The target is a HEAT repeat domain-containing protein from Enterobacteriaceae, and the binder is a small protein of 85 residues.

Target sequence: MRNKVDIVYVPITGGFMTPAVSAKLLELTNDLNNEVKLSAIYALGESASATPAHVNRLLDLSSDLNHNVKVAAIKALGRITRPKQA

Starting design, the first parent sequence: NDDDDGVSDPALAARVRRLAERVLRKIREIAAGGSAEAVEIARKLRDQFERFVRLVAAGKLSLRSQRQILESLLEDISDAREELA

Folding the sequences together gives this model.
């Protein structure tokens, strides 16, 4: 735990990812509960934040044992790397 | 609003125990398949189950959460067996 608490934002349109939100989402993609895991994967896809950490984690998840997690990771990879529309 | 902090239902506790036993049995069955793929899948599932056990021992999971996680592991096992078949 660091020396202060920042407001956590989970933007729908992307561009608003704080380091605390990123770290939490990455942690939650490792949750043993598949509902929690899937929600975190979806949020990464919606974030539009294609950092190496996010992309690499989603690539790992595309080989997950759970079929729904694999599908969710593939969709999130497509969404997270999509070019923005002007 | 449910009571899901700590021990709230002896029947649920018994169900959680039975689910945990089933998960272990199924992981052993996968490993007994003997292929390198099956052994690696069983190892991954065993690591996940050990994480679950550590969280239970640390008092970090309600009985409802324990059931949900064990059901998630059984889904993973079912999917893994489908791919091995």
């Amino acid at each position: 735990m660091r020396n202060k608490v920042d407001i956590v934002y989970v933007p729908i349109t992307g561009g608003f990812m704080t380091p605390a939100v990123s770290a939490k989402l990455l942690e939650l993609t490792n949750d043993l509960n598949n509902e929690v895991k899937l929600s975190a994967i979806y949020a990464l896809g919606e974030s539009a934040s294609a950092t190496p950490a996010h992309v690499n984690r989603l690539l790992d998840l595309s080989s997950d044992l759970n079929h729904n997690v694999k599908v969710a990771a593939i969709k999130a990879l497509g969404r997270i790397t999509r070019p923005k529309q002007a | 609003n449910d009571d899901d902090d700590g021990v709230s239902d002896p029947a649920l506790a018994a169900r959680v125990r039975r689910l945990a036993e089933r998960v272990l049995r199924k992981i052993r069955e996968i490993a007994a398949g003997g292929s390198a793929e099956a052994v690696e899948i069983a190892r991954k599932l065993r690591d996940q189950f050990e994480r679950f056990v550590r969280l239970v021992a640390a008092g970090k999971l309600s009985l409802r959460s324990q059931r949900q996680i064990l059901e998630s592991l059984l889904e993973d096992i079912s999917d893994a067996r489908e791919e091995l078949a």

Every structure, contact and binding outcome described here comes from a prediction model's view of the interface; nothing has been measured at the bench.

## Ile41 to Trp with Ser72 to Gln

The first mutant carries two substitutions, Ile41 to Trp in the binder's helix 2 and Ser72 to Gln in its helix 3. It is far less likely to bind, by the model, so the parent sequence stays as it is. In the parent, Ile41 rests against the target's Leu65, while the side chain of Ser72 hydrogen-bonds to the backbone of the target's Asn34 and sits against that residue. The model finds no placement of the mutant that it trusts, so no new contacts can be read. Both new side chains are larger than the old ones, and crowding is a plausible cause, but the pair cannot be separated.

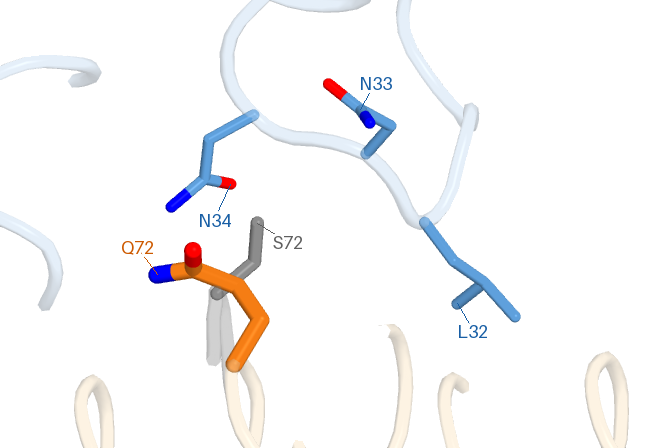
Ser72 to Gln in the binder, with the old side chain in gray, the new one in orange and the target's Leu32, Asn33 and Asn34 in blue. In every panel, a dashed line is a polar contact in that particular model; only those that persist from model to model count as bonds in the text.

## Leu24 to Ala

This mutant has one substitution, Leu24 to Ala, in the binder's helix 1. It falls far behind in the prediction, and the parent sequence is kept. Leu24 has no lasting contact with the target, yet without its larger side chain the model no longer commits to a pose. Alanine is still nonpolar but much smaller, so the loss may lie in how the binder's own helices hold together. That is only an inference, because the interface contacts do not explain the result.

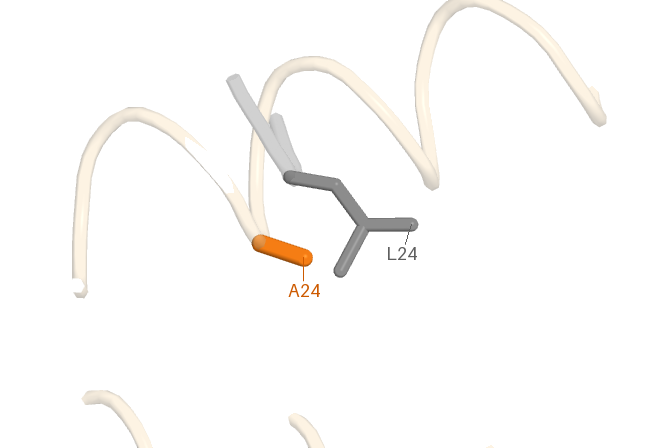
Leu24 to Ala in the binder's helix 1, with no target residue close enough to be drawn.

## Asp76 to Glu

Here Asp76, in helix 3 of the binder, becomes Glu. The mutant is far less likely to bind, by the model, and is dropped. In the parent, Asp76 hydrogen-bonds to the target's Asn34 and Asn66, with the target's Asp64, another negative charge, close by. Glutamate keeps the charge and adds length, and the model has no reliable pose to offer for it. The likely reason is that the longer side chain does not fit where the shorter one does, while the unfavorable charge remains.

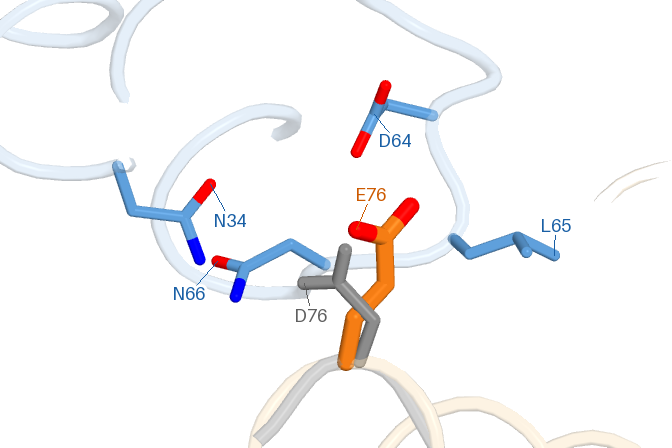
Asp76 to Glu, with the mutant laid onto the parent's pose, near the target's Asn34, Asp64, Leu65 and Asn66.

## Phe52 to Val with Ala80 to Leu

Two substitutions come together: Phe52 to Val in helix 2 and Ala80 to Leu in helix 3. The prediction puts this mutant level with its parent sequence, and it is not carried forward. In the parent, Phe52 just reaches the target's Leu32, and Ala80 makes an equally light contact with the target's Leu65. In the mutant, Val52 has no steady contact and Leu80 brushes the target's Thr18. The binder now sits in a different pose, so the two sets of contacts cannot be compared one for one, and the even result says little about either residue.

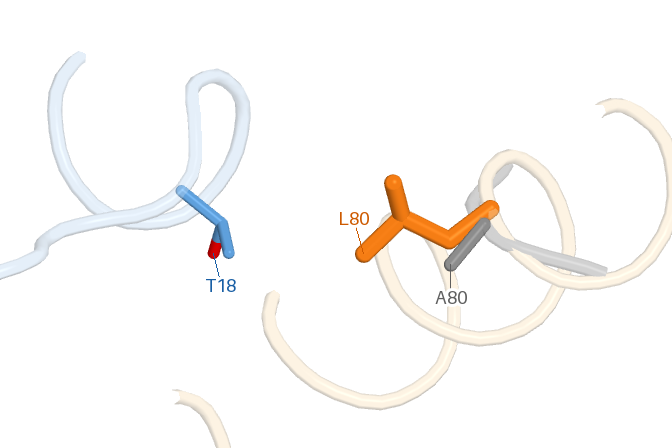
Ala80 to Leu, with the old binder laid onto the new pose, near the target's Thr18.

## Asp3 to Pro with Val53 to Gly and Ala80 to Ser

This mutant combines Asp3 to Pro in the leading loop, Val53 to Gly in helix 2 and Ala80 to Ser in helix 3. It comes out ahead in the prediction and becomes the new parent sequence. Positions 3 and 53 have no steady target contact before or after. Ser80 keeps the same slight touch on the target's Leu65 that Ala80 has. The contacts therefore do not account for the gain, and with three substitutions made at once, none can be given the credit.

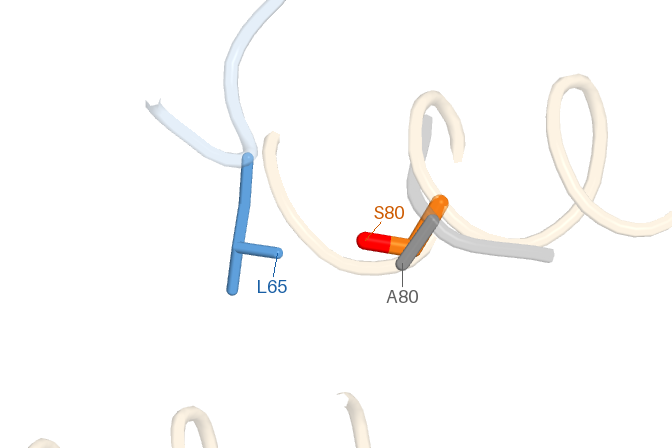
Ala80 to Ser in the binder, beside the target's Leu65.

## Ile41 to Phe with Gln48 to Phe and Glu82 to Asn

Three substitutions enter together: Ile41 to Phe and Gln48 to Phe, both in helix 2, and Glu82 to Asn in helix 3. The mutant lands far behind in the prediction, so the parent sequence is unchanged. In that parent, Ile41 rests on the target's Leu65, Gln48 lies against the target's Leu32, and Glu82 only grazes the target's His67. No dependable pose emerges for the mutant. Two bulky aromatic rings may be too much for this surface, though the test does not show which substitution does the harm.

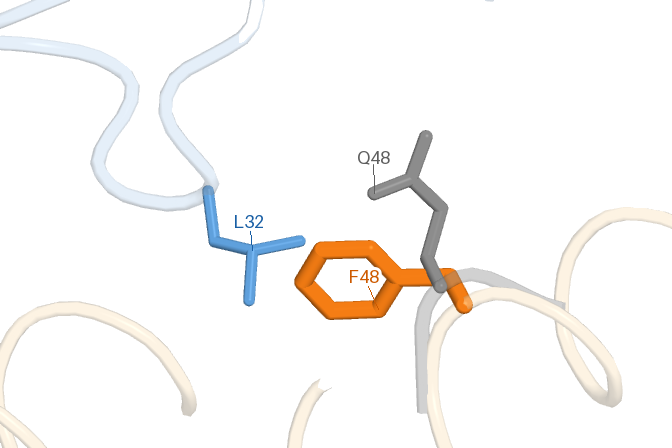
Gln48 to Phe, with the mutant laid onto the parent's pose, near the target's Leu32.

## Arg46 to Gln

Arg46, in helix 2 of the binder, is replaced by Gln. By the model, this mutant is far less likely to bind, and the parent sequence remains in place. Arg46 makes no steady contact with the target, so there is no lost interaction to point to. The substitution removes a positive charge and keeps a polar side chain, and the model then loses confidence in the pose. A role for that charge within the binder itself is possible, but the contacts leave the matter open.

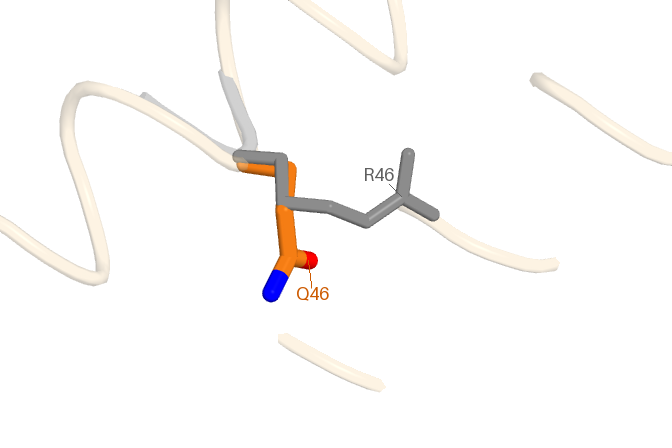
Arg46 to Gln, with the mutant laid onto the parent's pose and no target residue close enough to be drawn.

## Ile69 to Met

The substitution is Ile69 to Met, in the binder's helix 3. It looks mild, since both side chains are nonpolar, yet the mutant is far less likely to bind, by the model, and is set aside. Ile69 nestles against the target's Leu32 and Asn33. With Met, the model gives no pose worth reading. Methionine is longer, unbranched and more flexible, so it may fill the same space less well. The size of the predicted drop is still surprising.

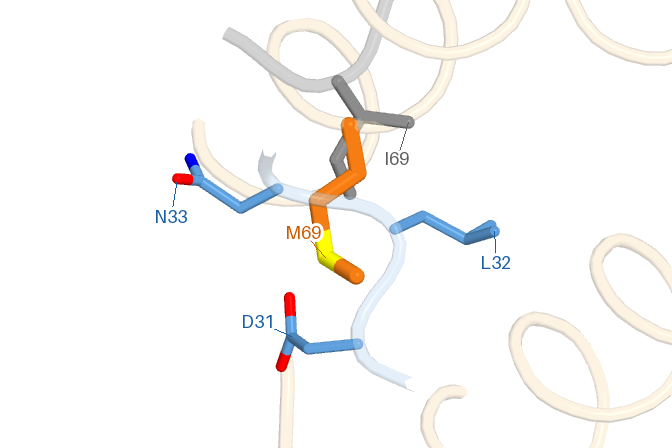
Ile69 to Met in the binder, near the target's Asp31, Leu32 and Asn33.

## Asp76 to Asn with Arg81 to Glu

Position 76 returns, with Asp76 to Asn now paired with Arg81 to Glu; both lie in helix 3. This mutant comes out ahead in the prediction and is the new parent sequence. Asn76 keeps the hydrogen bonds to the target's Asn34 and Asn66. What disappears is the negative charge near the target's Asp64, which is a reasonable explanation for the gain. Residue 81 has no steady target contact in either form, but its charge is reversed, so a share of the effect could still belong there.

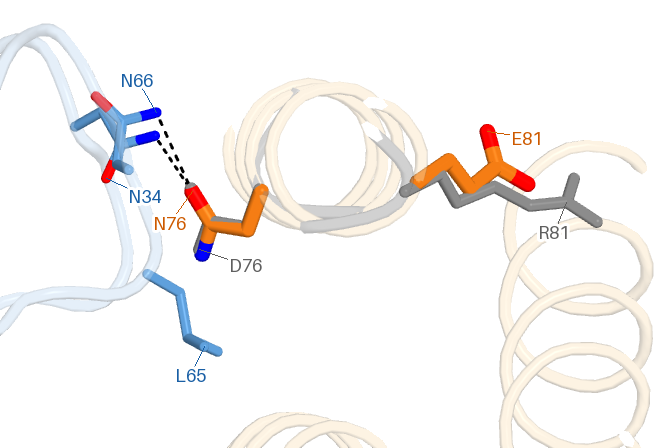
Asp76 to Asn and Arg81 to Glu in the binder, near the target's Asn34, Leu65 and Asn66.

## Glu75 to Tyr

Next, Glu75 in helix 3 gives way to Tyr. The mutant drops far behind in the prediction, and the parent sequence stands. Glu75 hydrogen-bonds to the target's Asn34 and Asn66, the same two residues that Asn76 reaches. Tyrosine can also form hydrogen bonds, but it is a bulky aromatic residue without the carboxylate, and no trustworthy pose comes back. It probably cannot stand in for glutamate between two asparagines.

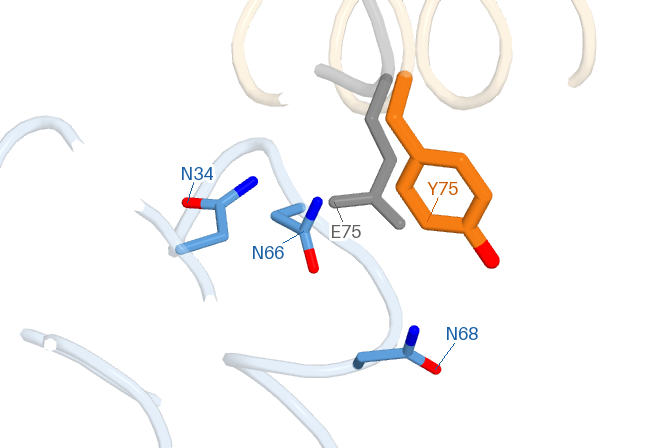
Glu75 to Tyr, with the mutant laid onto the parent's pose, near the target's Asn34, Asn66 and Asn68.

## Glu71 to Asp

Glu71, also in helix 3, is shortened to Asp. The mutant is more likely to bind, by the model, and it replaces the parent sequence. Neither Glu71 nor Asp71 has a steady contact with the target. The charge is the same and the side chain is slightly shorter, so the change is a small one. This is the only substitution made, so the predicted gain belongs to it, but the contacts give no reason for it.

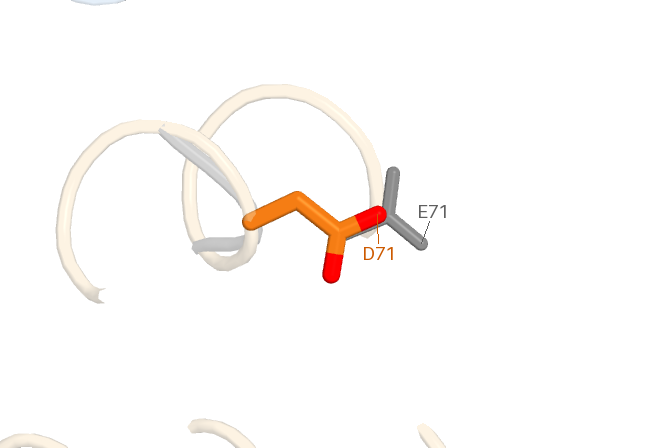
Glu71 to Asp in the binder's helix 3, with no target residue close enough to be drawn.

## Ser72 to Phe

This time Ser72 is substituted alone, by Phe. The result is far less likely to bind, by the model, and the parent sequence is kept. Ser72 sits against the target's Asn33 and Asn34. Its side chain hydrogen-bonds to the backbone of Asn34, and its own backbone forms another hydrogen bond to that residue. Phenylalanine has no polar group on its side chain and is much larger. It cannot replace the side-chain hydrogen bond, and it probably crowds a close contact as well; the model reaches no firm pose.

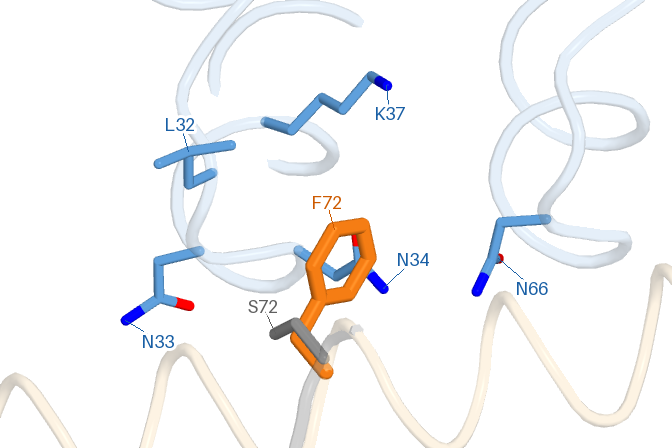
Ser72 to Phe, with the mutant laid onto the parent's pose, near the target's Leu32, Asn33, Asn34, Lys37 and Asn66.

## Val7 to Leu with Ser8 to Thr

Two neighbors in the binder's leading loop change, Val7 to Leu and Ser8 to Thr. The prediction barely moves, and the parent sequence is retained. Neither position has a steady contact with the target, before or after. Each substitution also keeps the general character of the residue, nonpolar for nonpolar and hydroxyl for hydroxyl, so a flat result is easy to accept.

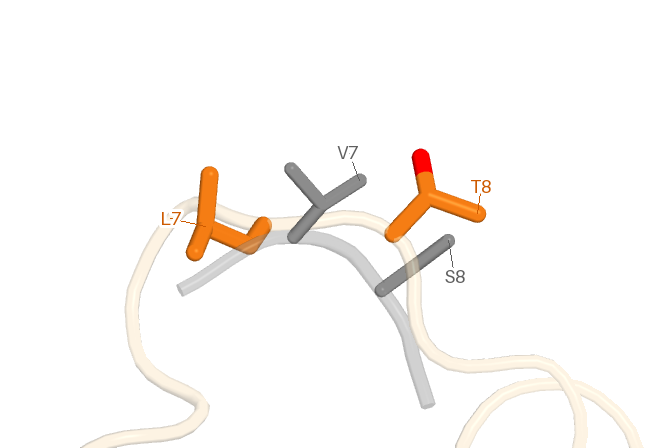
Val7 to Leu and Ser8 to Thr in the binder's leading loop, with no target residue close enough to be drawn.

## Val56 to Ala

Val56, in helix 2, is trimmed to Ala. The mutant and the parent sequence come out about even in the prediction, and the parent goes forward. The residue is away from the target in both forms. Both side chains are nonpolar, and the loss of a little bulk here seems to be tolerated, in contrast to the larger trim at Leu24.

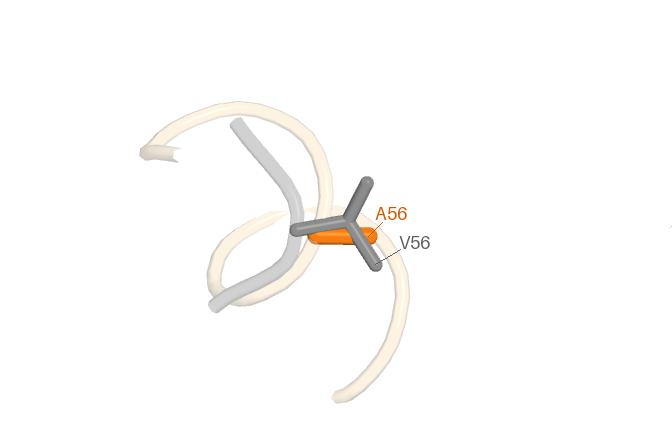
Val56 to Ala in the binder's helix 2, with no target residue close enough to be drawn.

## Arg51 to Leu

Arg51, in helix 2, becomes Leu. This mutant is far less likely to bind, by the model, so the parent sequence holds. Arg51 lies against the target's Leu32, and its side chain hydrogen-bonds to the backbone of the target's Asn30. Leu51 has no steady target contact, and the whole pose shifts. Leucine is nonpolar and cannot make that hydrogen bond, which may be why the binder no longer settles in its former place.

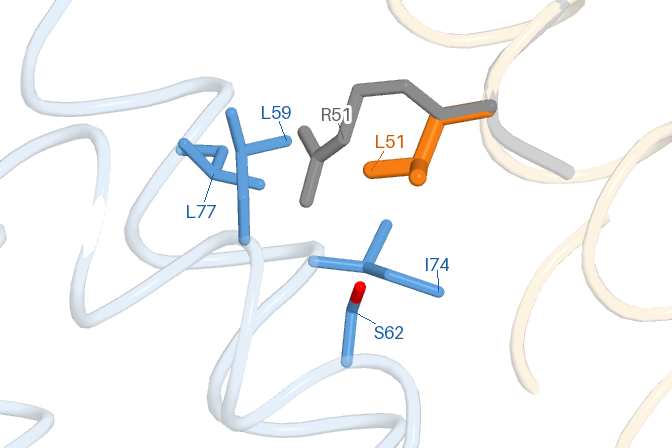
Arg51 to Leu, with the old binder laid onto the new pose, near the target's Leu59, Ser62, Ile74 and Leu77.

## Asp47 to Gly

In helix 2, Asp47 is replaced by Gly. The model sees no real difference in binding, and the parent sequence is not replaced. Asp47 has no steady contact with the target, and neither does Gly47. Glycine often loosens a helix, but any such cost does not show in this prediction.

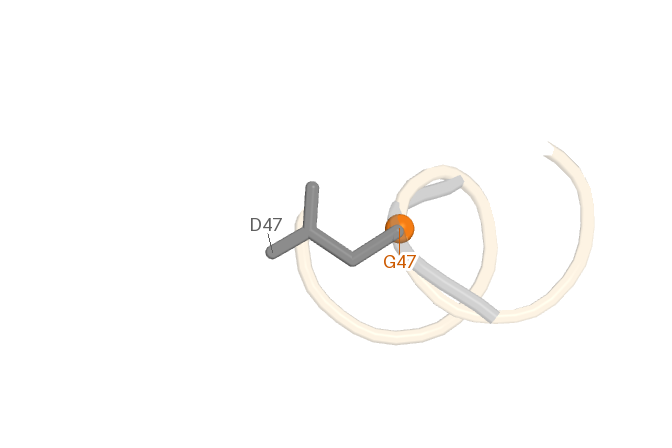
Asp47 to Gly in the binder's helix 2, with no target residue close enough to be drawn.

## Leu45 to Arg with Arg51 to Leu and Ser72 to Gly

Three contact residues change at once: Leu45 to Arg and Arg51 to Leu in helix 2, and Ser72 to Gly in helix 3. The mutant trails far behind in the prediction and is not kept. In the parent, Leu45 rests on the target's Leu65, Arg51 holds the backbone of Asn30, and Ser72 holds Asn34. None of this can be traced in the mutant, which has no credible pose. Arg51 to Leu is already costly by itself in the prediction, so the other two substitutions cannot be judged here.

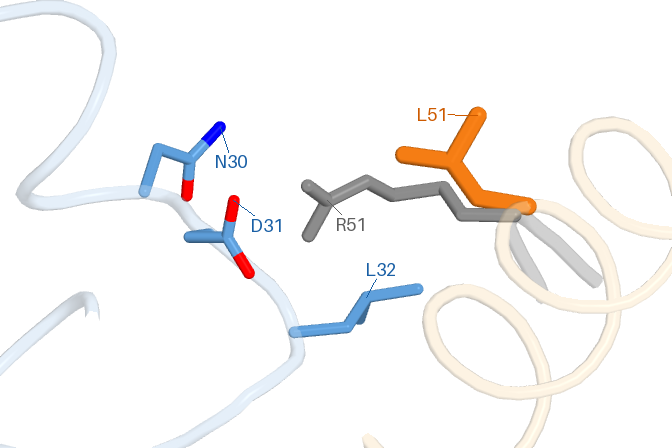
Arg51 to Leu, with the mutant laid onto the parent's pose, near the target's Asn30, Asp31 and Leu32.

## Ile41 to Arg with Ser72 to Asp

The pair here is Ile41 to Arg in helix 2 and Ser72 to Asp in helix 3. It is far less likely to bind, by the model, and the parent sequence stays. This time the contacts can be read. Arg41 still lies against the target's Leu65, but its positive charge is now close to the target's Lys70, a likely penalty. Asp72 keeps the side-chain hydrogen bond to the backbone of Asn34, while the one from the binder's own backbone is gone. Elsewhere, Glu83 gains a hydrogen bond to the target's His67, Glu75 loses its bond to Asn34, and Ile69 loses its contact with Asn33.

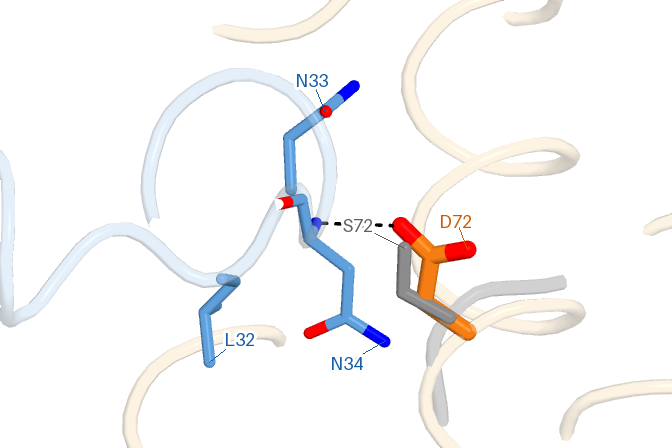
Ser72 to Asp in the binder, near the target's Leu32, Asn33 and Asn34.

## Asp79 to Gly

Asp79, in helix 3, is replaced by Gly. The mutant comes out behind in the prediction, plainly though not drastically, and the parent sequence is left unchanged. Asp79 sits against the target's Asn66 and His67, and its side chain hydrogen-bonds to the backbone of His67. Gly79 has no side chain with which to do this and merely skims the target's Leu65. The lost hydrogen bond is the simplest explanation.

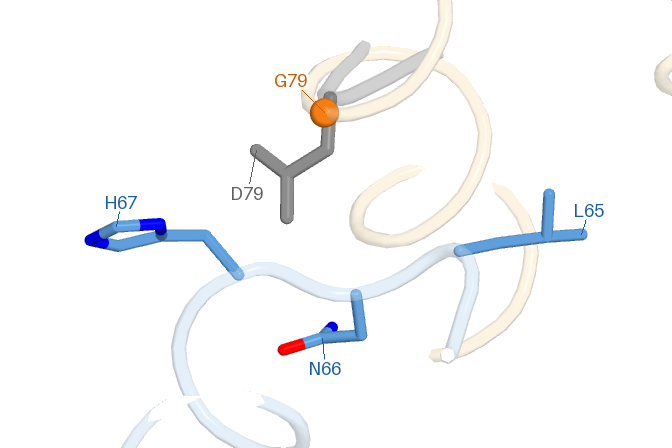
Asp79 to Gly in the binder, near the target's Leu65, Asn66 and His67.

## The final design

The best design overall is the mutant that introduced Glu71 to Asp. It also carries Asp3 to Pro, Val53 to Gly, Ala80 to Ser, Asp76 to Asn and Arg81 to Glu. By the model, it is far more likely to bind than the starting design, and its predicted interface is a confident one.

Final sequence: NDPDDGVSDPALAARVRRLAERVLRKIREIAAGGSAEAVEIARKLRDQFERFGRLVAAGKLSLRSQRQILDSLLENISDSEEELA

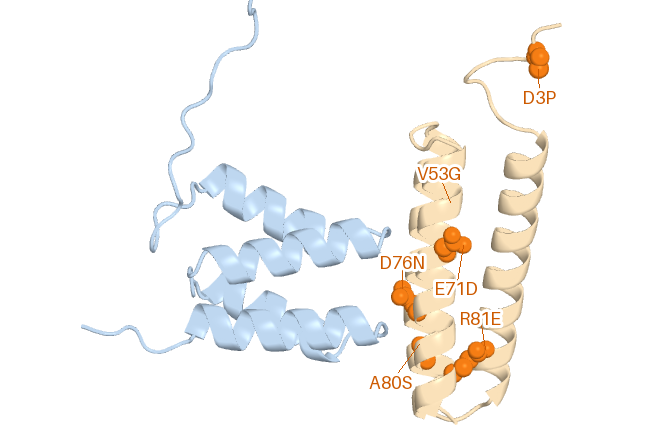
The whole final complex, with the target in pale blue, the binder in pale orange and the side chains that differ from the start as orange spheres.

## What this target wants from a binder

The predictions favor two neighboring binder helices that meet the target's surface with different chemistry. Helix 2 supplies mostly nonpolar contact. Ile41, Lys44 and Leu45 gather on the target's Leu65, and Gln48 lies on Leu32. At 41, mutants with Trp, Phe or Arg all fare far worse, which points toward a medium-sized, uncharged side chain, though each came with other substitutions. Arg51 is a firmer case: changed alone to Leu, it costs a great deal in the prediction, so a side chain that can hydrogen-bond to the backbone of Asn30 is favored.

Helix 3 supplies the polar contacts. Position 72 favors the small, hydroxyl-bearing Ser; Phe alone is far worse, while Gln, Gly and Asp fail only in company. Glu75 is favored over Tyr for reaching Asn34 and Asn66. At 76, a short side chain that hydrogen-bonds without a negative charge looks best, since Asp64 is near, though Asn was tried only alongside a change at 81. Asp79 earns its place by holding the backbone of His67. Between these polar residues, Ile69 is favored over even the similar Met.

The main things to avoid are bulky aromatics at tightly held positions, positive charge near Lys70 and negative charge near Asp64. Distance from the target is no guarantee of freedom, either. Leu24 and Arg46 touch nothing there, yet changing them is predicted to be very costly, whereas Asp47 and Val56 tolerate the substitutions tried, and Glu71 to Asp even helps.